# A minibinder against a Janthinobacterium DUF2622 domain-containing protein

Target, a DUF2622 domain-containing protein from an unclassified Janthinobacterium (possibly a single domain of it): MAYFTTRVELHGASAADYTLLHEKMEAMGFTDTIVGDNGVRFKMSPGEYNFEGTATIEQVGLAAKAAATQTNRNWAVFVSEAVKRSWEGLQII

Starting design, a 68-residue minibinder: HLTPKERRENELLRIMARASKKHGIEFGFYLSVADLSELVEEFAALGNDEDAMEARYLEFIEEVARRR

Predicted structure:
Amino acid sequence: MAYFTTRVELHGASAADYTLLHEKMEAMGFTDTIVGDNGVRFKMSPGEYNFEGTATIEQVGLAAKAAATQTNRNWAVFVSEAVKRSWEGLQII
Amino acid sequence: HLTPKERRENELLRIMARASKKHGIEFGFYLSVADLSELVEEFAALGNDEDAMEARYLEFIEEVARRR
Repeated sequence: MAYFTTRVELHGASAADYTLLHEKMEAMGFTDTIVGDNGVRFKMSPGEYNFEGTATIEQVGLAAKAAATQTNRNWAVFVSEAVKRSWEGLQII
Repeated sequence: HLTPKERRENELLRIMARASKKHGIEFGFYLSVADLSELVEEFAALGNDEDAMEARYLEFIEEVARRR
């Protein structure tokens, strides 16, 4: 079980493009939420996605790029495999 | 600046995206992240033949669908 935080930035994109990105990221197994130690679910910052599962960072990165490519926008993808994550100020879901 | 490997991966992903749109496929419903990685490796054997890559992509999707 590995944990990844992925940031996807779309360049020159509208709100509709980010909505499409979310749909494609979700289809690949990413979520835009993260669950804290107390079981509370939080919404991640715009463009940030959570992936939890058995995967390599290369597989996760390829999947995020596949999702971003379907928006037909220029993009940047940044993936980190996390030992820990910490946050404050995120919206509770 | 992209490496040659990264540039080829991006081109393969564009081919997949175009084929998926053309045929109404949401490939994330069929492919795990491991399946996607496997398919991209298979594309390395096809050289620069985009028609062969599209045909292989569609065949791979159907193979996965039959196994579910």

All structures, and every judgment of whether binding rose, fell or held, came from computation rather than measurement.

The site was a mostly helical face of the target, spanning Lys24, Ala27 and Met28 on one side and Gln59 to Gln70 on the other, with the strand residues Phe51 and Trp75 alongside. In the starting design, the binder's first helix placed Asn10, Leu13, Arg14 and Ala17 against this face. A loop contributed Glu26, Phe27 and Phe29, and the second helix supplied Val33, Leu36 and Val40. Each variant was built from, and compared with, the best design so far, called the reference.

## The first helix and the loop

With E9M+L13V, predicted binding deteriorated sharply, and the starting design remained the reference. Binder Leu13 had rested against target Leu62, Lys65, Ala66 and Thr69, whereas Glu9 only grazed Leu62. The variant could not be placed on the target with confidence. Valine is shorter than leucine and less suited to a helix, so it may have left this patch underfilled, but the loss of the charge at position 9 could also have contributed.

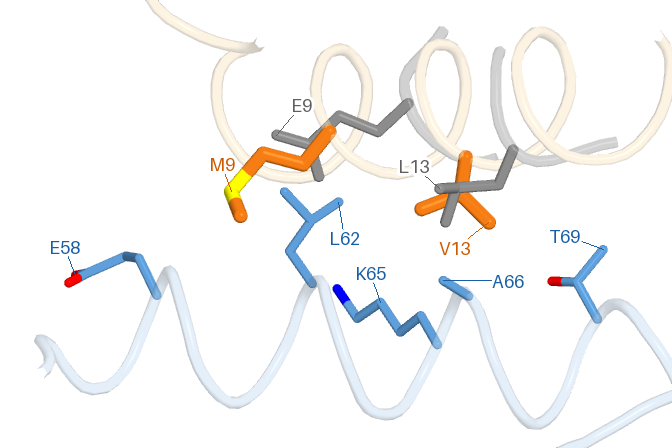
L13V and E9M beside target Glu58, Leu62, Lys65, Ala66 and Thr69, with old side chains in gray, new ones in orange and target residues in blue. In every panel, a dashed line is a polar contact in that particular model; only those that persist from model to model count as bonds in the text.

F29H improved computed binding, and the variant became the reference. In the binder's loop, Phe29 had leaned on target Ala27, which His29 only brushed. The reduced contact did not explain the gain, although a more polar ring may have suited a position at the edge of the site.

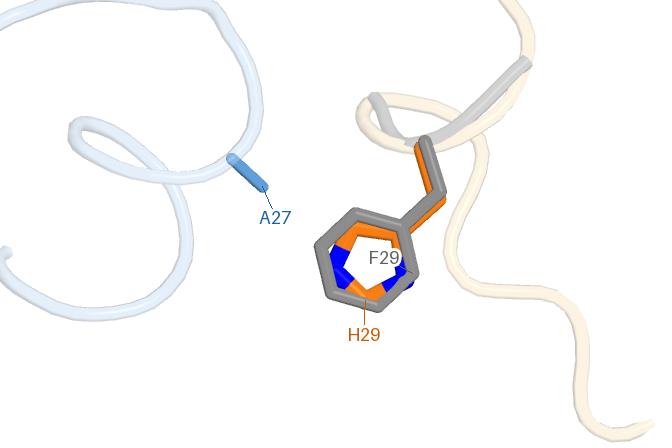
F29H next to target Ala27.

F27P+R68Q seemed to enhance predicted affinity, and both replacements were carried forward. Binder Phe27 had touched target Met28, Ala66 and Gln70, while Pro27 kept only Gln70. Neither arginine nor glutamine at the binder's last position made a lasting contact. Proline restricts the backbone and may have steadied the loop, but neither replacement was tested alone.

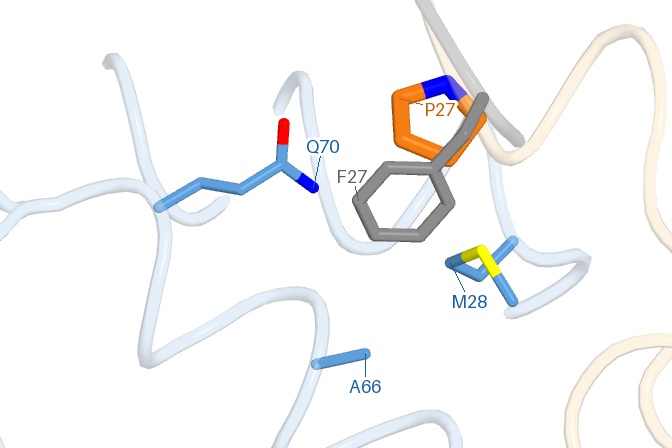
F27P with target Met28, Ala66 and Gln70.

When M16I was examined, modelled binding was essentially unaffected, and the reference stood. Neither methionine nor isoleucine at this first-helix position engaged the target consistently, so exchanging one hydrophobic side chain for another had little to alter.

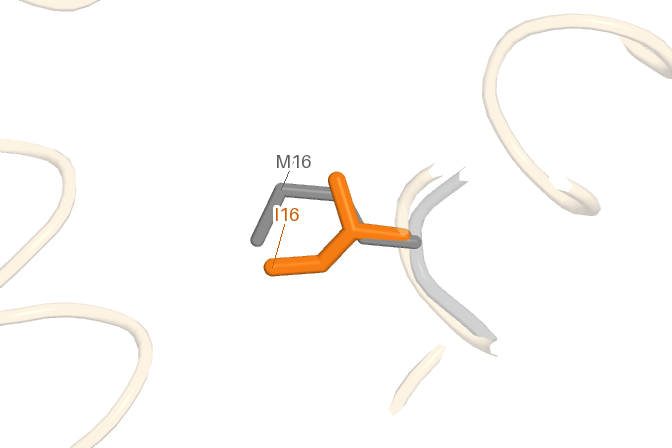
M16I, with no target residue near enough to be drawn.

## The target-facing sides of both helices

L36M was predicted to leave the binder holding the target far less tightly, and it was not kept. Leu36, in the second helix, had sat on target Leu62 and Ala63. Met36 retained these and also reached Met28, but the first helix's contacts changed. Binder Asn10, Arg14 and Ala17 lost target Trp75, Thr69 and Gln70, respectively. In exchange, binder Glu9 met Leu62 and formed a salt bridge with Lys65, and binder Met16 met Ala66. The longer side chain apparently reseated the binder in a poorer fit.

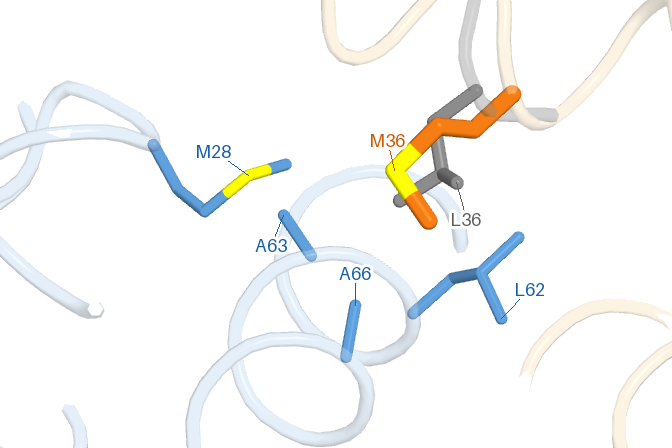
L36M among target Met28, Leu62, Ala63 and Ala66.

For L31Y+L36S, computed binding fell far below that of the reference, which was retained. Binder Leu31, in the loop, had only skimmed target Met28, and Leu36 had covered Leu62 and Ala63. No reliable pose emerged. A small polar serine would cover that nonpolar surface poorly, and tyrosine might have crowded the loop, but the two effects could not be separated.

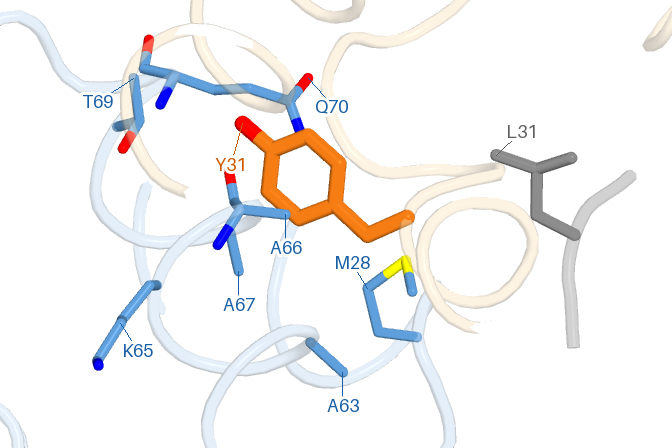
L31Y, with the variant laid onto the earlier design's pose, near target Met28, Ala63, Ala66, Thr69 and Gln70.

A17V caused a steep drop in modelled binding and was discarded. Ala17, in the binder's first helix, had lain against target Gln70, and with valine there the binder had no dependable placement. The helix probably approached too closely at this point to accommodate a side chain that branches right beside the backbone.

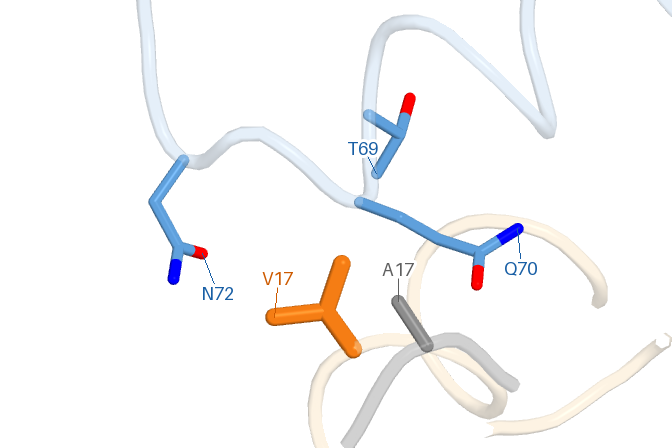
A17V facing target Thr69, Gln70 and Asn72.

V33Q appeared to diminish predicted affinity greatly, so the reference was unchanged. Binder Val33, in the second helix, had nestled among target Phe51, Gln59 and Ala63. The glutamine variant yielded no trustworthy complex. A longer, polar side chain was presumably hard to bury against an aromatic ring and a methyl group.

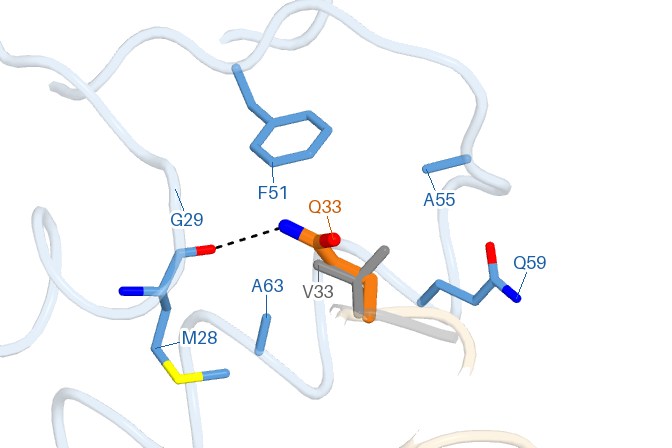
V33Q amid target Met28, Phe51, Ala55, Gln59 and Ala63.

In the case of R14V, computed binding was about the same, and the replacement was not adopted. Binder Arg14 had lain against target Thr69, and Val14 did likewise. This contact seemed to need only some nonpolar surface, which either the arginine stem or valine could supply, and not a positive charge.

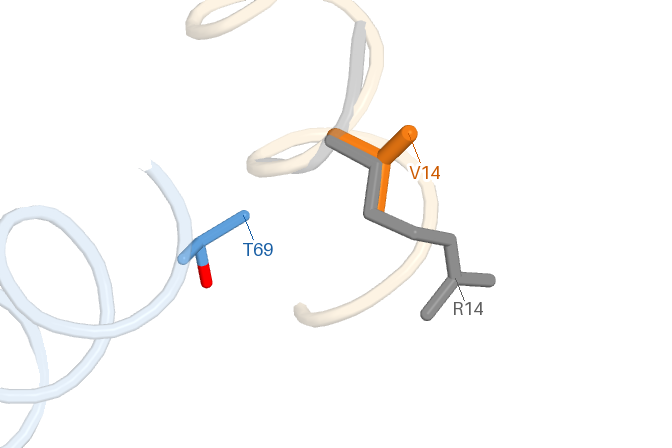
R14V alongside target Thr69.

V33N+A34E was expected to make the binder grip much more weakly, and neither replacement was kept. Binder Val33 had filled the space by target Phe51, Gln59 and Ala63, while Ala34 had little more than a glancing contact with Gln59. The variant's pose was unresolved. Asparagine, like glutamine before it, put an amide where a hydrocarbon had been and was the likelier cause, though the new glutamate could not be excluded.

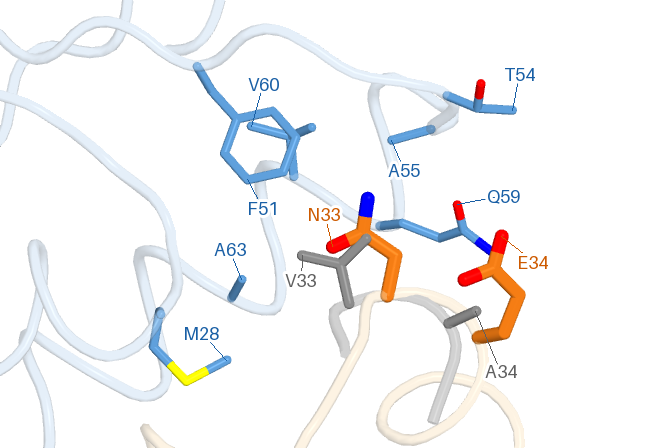
V33N and A34E, with the variant laid onto the earlier design's pose, near target Phe51, Thr54, Ala55, Gln59 and Ala63.

With A17K, predicted binding deteriorated, and the reference stayed. Binder Lys17 gave up alanine's contact with target Gln70, lying instead along Thr69 and hydrogen-bonding to Asn72. As with L36M, binder Glu9 gained Leu62 and a salt bridge to Lys65, and Met16 gained Ala66. Binder Asn10, Arg14 and Val40, however, lost target Trp75, Thr69 and Leu62. Flexible lysine could perhaps bend out of a tight space where valine could not, but the new polar bonds did not appear to repay the disturbed packing.

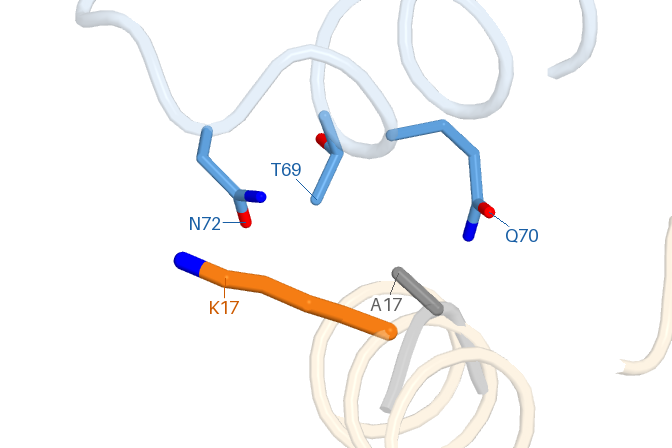
A17K with target Thr69, Gln70 and Asn72.

V33L+L36K lowered modelled binding drastically and was set aside. Together, binder Val33 and Leu36 had covered target Phe51, Gln59, Leu62 and Ala63, and the variant found no convincing position. Lysine brought a charge to a nonpolar patch, and leucine may have been too large at position 33. Their individual effects remained unknown.

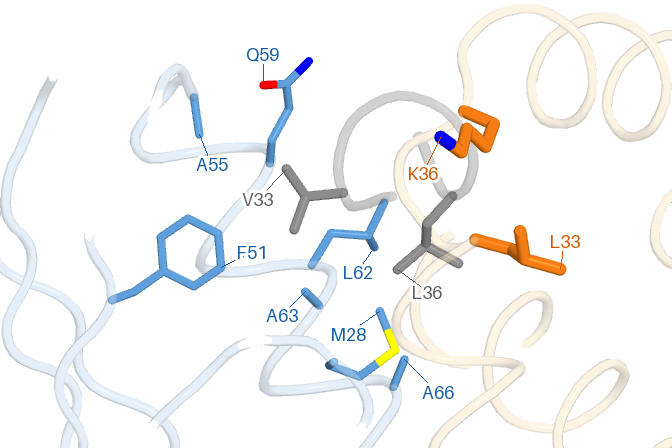
V33L and L36K, with the variant laid onto the earlier design's pose, near target Met28, Phe51, Gln59, Leu62, Ala63 and Ala66.

## The rim, the loop and the second helix

S37H seemed to leave predicted affinity intact and did not displace the reference. Binder Ser37 had just reached target Gln59 and Leu62, and the histidine ring settled more fully against both. The second helix evidently had room here, but the added contact brought no clear benefit.

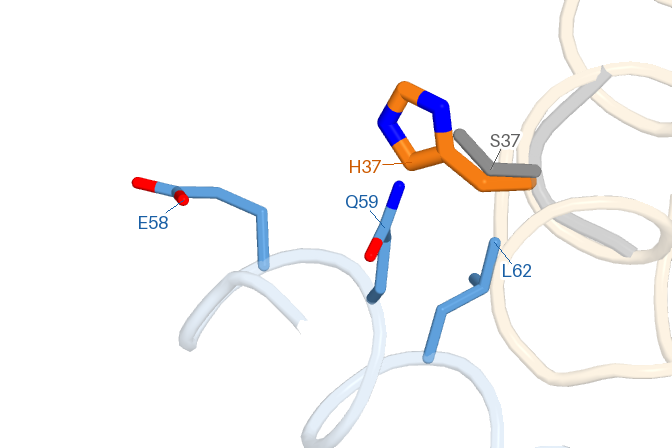
S37H beside target Glu58, Gln59 and Leu62.

When P27K was examined, computed binding was greatly diminished, and proline was retained. Binder Pro27 had touched target Gln70, whereas Lys27 held no consistent contact and the pose shifted. Binder Asn10, Arg14 and Ala17 lost their partners, while Glu9, Leu13 and Met16 picked up target Leu62, Trp75 and Ala66, respectively. Phenylalanine and proline had both offered a nonpolar ring to Gln70, so a flexible, charged residue may have failed to hold the loop in place.

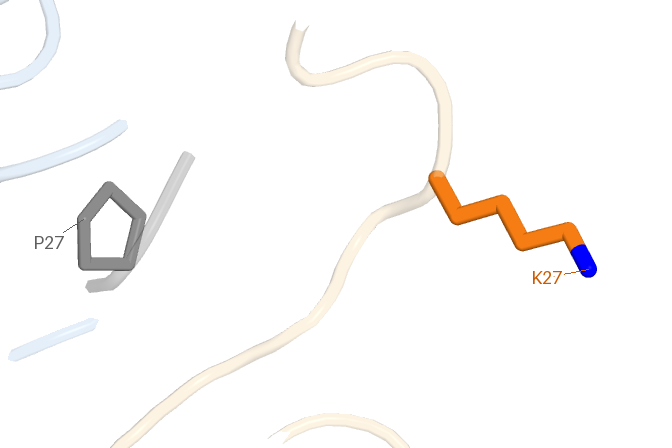
P27K, with the old binder laid onto the new pose and no target residue near enough to be drawn.

L36R was predicted to leave the binder far less tightly bound, and it too was dropped. The packing of binder Leu36 on target Leu62 and Ala63 gave way to an uncertain pose. Arginine is long and charged, and this surface offered it no obvious partner. Taken with the methionine, serine and lysine variants, this suggested that the position needed both leucine's shape and its hydrophobicity.

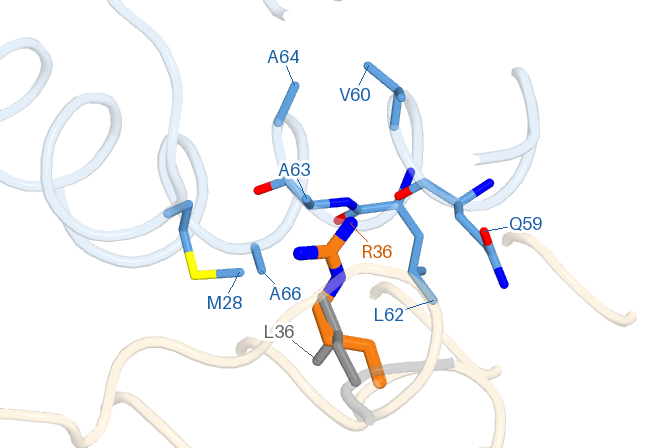
L36R, with the variant laid onto the earlier design's pose, near target Met28, Gln59, Leu62, Ala63 and Ala66.

With A19I, predicted binding improved, and the variant became the reference. Neither residue at this first-helix position made a sustained target contact, although binder Glu9 now rested on target Leu62. Isoleucine may have improved the binder's internal packing and so adjusted the helix, but the contacts did not establish a mechanism.

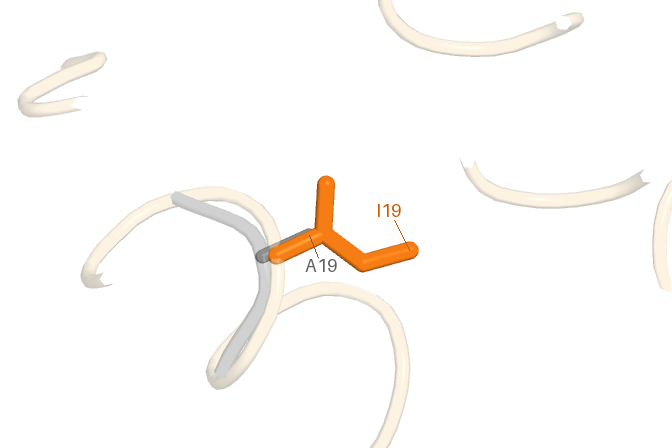
A19I, with no target residue near enough to be drawn.

For K21Y, modelled binding held steady, and the replacement was not carried forward. Neither lysine nor tyrosine at this position in the binder's first helix kept in touch with the target, which fitted the indifference to trading a charge for a ring.

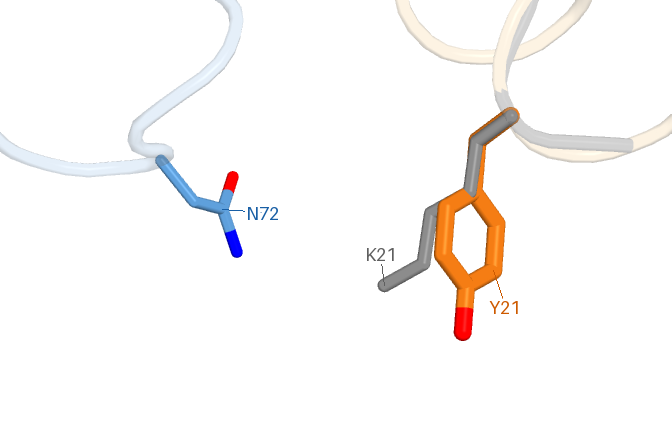
K21Y near target Asn72.

A34R appeared to preserve predicted affinity, leaving the reference as it was. Binder Arg34 merely brushed target Gln59, as alanine had. Although adjacent to Val33, this position probably pointed far enough toward solvent to accept a long, charged side chain.

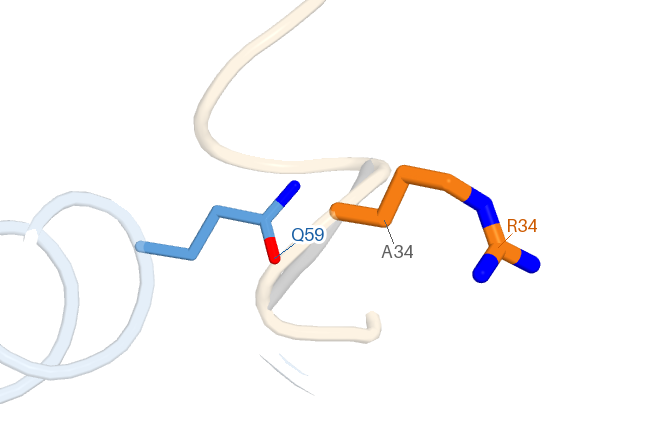
A34R next to target Gln59.

V33P+S37A was expected to leave the binder about as tightly bound, and it was not adopted. Binder Pro33 kept valine's contacts with target Phe51 and Gln59 but lost Ala63. Ala37, like serine, only grazed Gln59 and Leu62. Proline is compact and nonpolar, and is often accommodated near the start of a helix, which may explain why it was tolerated in this pair.

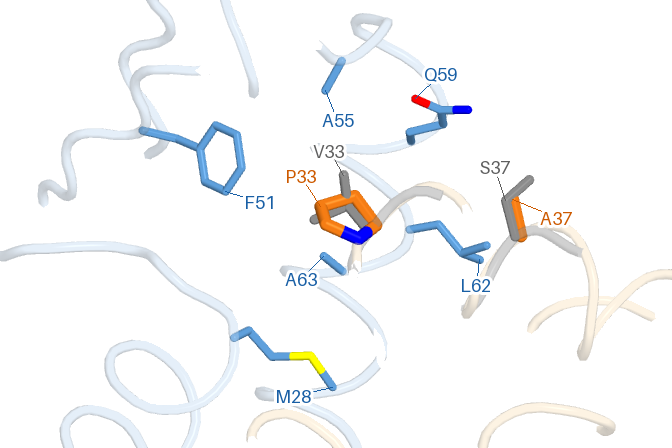
V33P and S37A with target Met28, Phe51, Ala55, Gln59, Leu62 and Ala63.

## The complete interface

The best design carried A19I+F27P+F29H+R68Q: HLTPKERRENELLRIMARISKKHGIEPGHYLSVADLSELVEEFAALGNDEDAMEARYLEFIEEVARRQ

Its predicted binding was far better than that of the starting design, and its interface was modelled with confidence. The original helical contacts were all preserved, and binder Glu9 now packed against target Leu62, and Leu36 against Ala66.

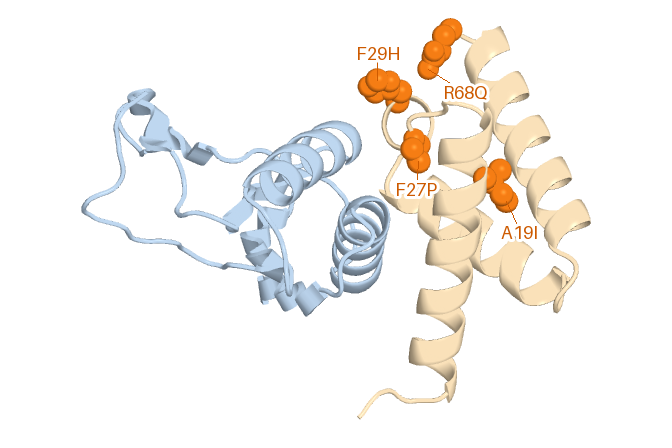
The final complex, with the target in pale blue, the binder in pale orange and side chains that differ from the start as orange spheres.

## What the target asks of a binder

The predictions favored closely fitted nonpolar side chains over target Leu62, Ala63 and Ala66. Binder position 36 did best with leucine, and even methionine was costly. Position 33, by target Phe51 and Gln59, favored a compact nonpolar residue, either valine or apparently proline. Position 17, against target Gln70, favored alanine over larger residues. Leu13 spanned target Leu62 to Thr69 and seemed worth keeping, although it was changed only in a pair. Binder Asn10 on Trp75, Val40 on Leu62 and the Glu26 salt bridge to Lys24 also remained in the final interface but were never varied.

Around this core, the models favored histidine at 29, isoleucine at 19 and proline at 27, the last introduced together with R68Q. Positions 14, 16, 21, 34 and 37 tolerated the replacements tried without clear gain. The predictions argued against polar or charged residues at 33 and 36, added bulk at 17 and lysine at 27. They also disfavored new contacts gained at the cost of the first helix's hold on target Trp75, Thr69 and Gln70.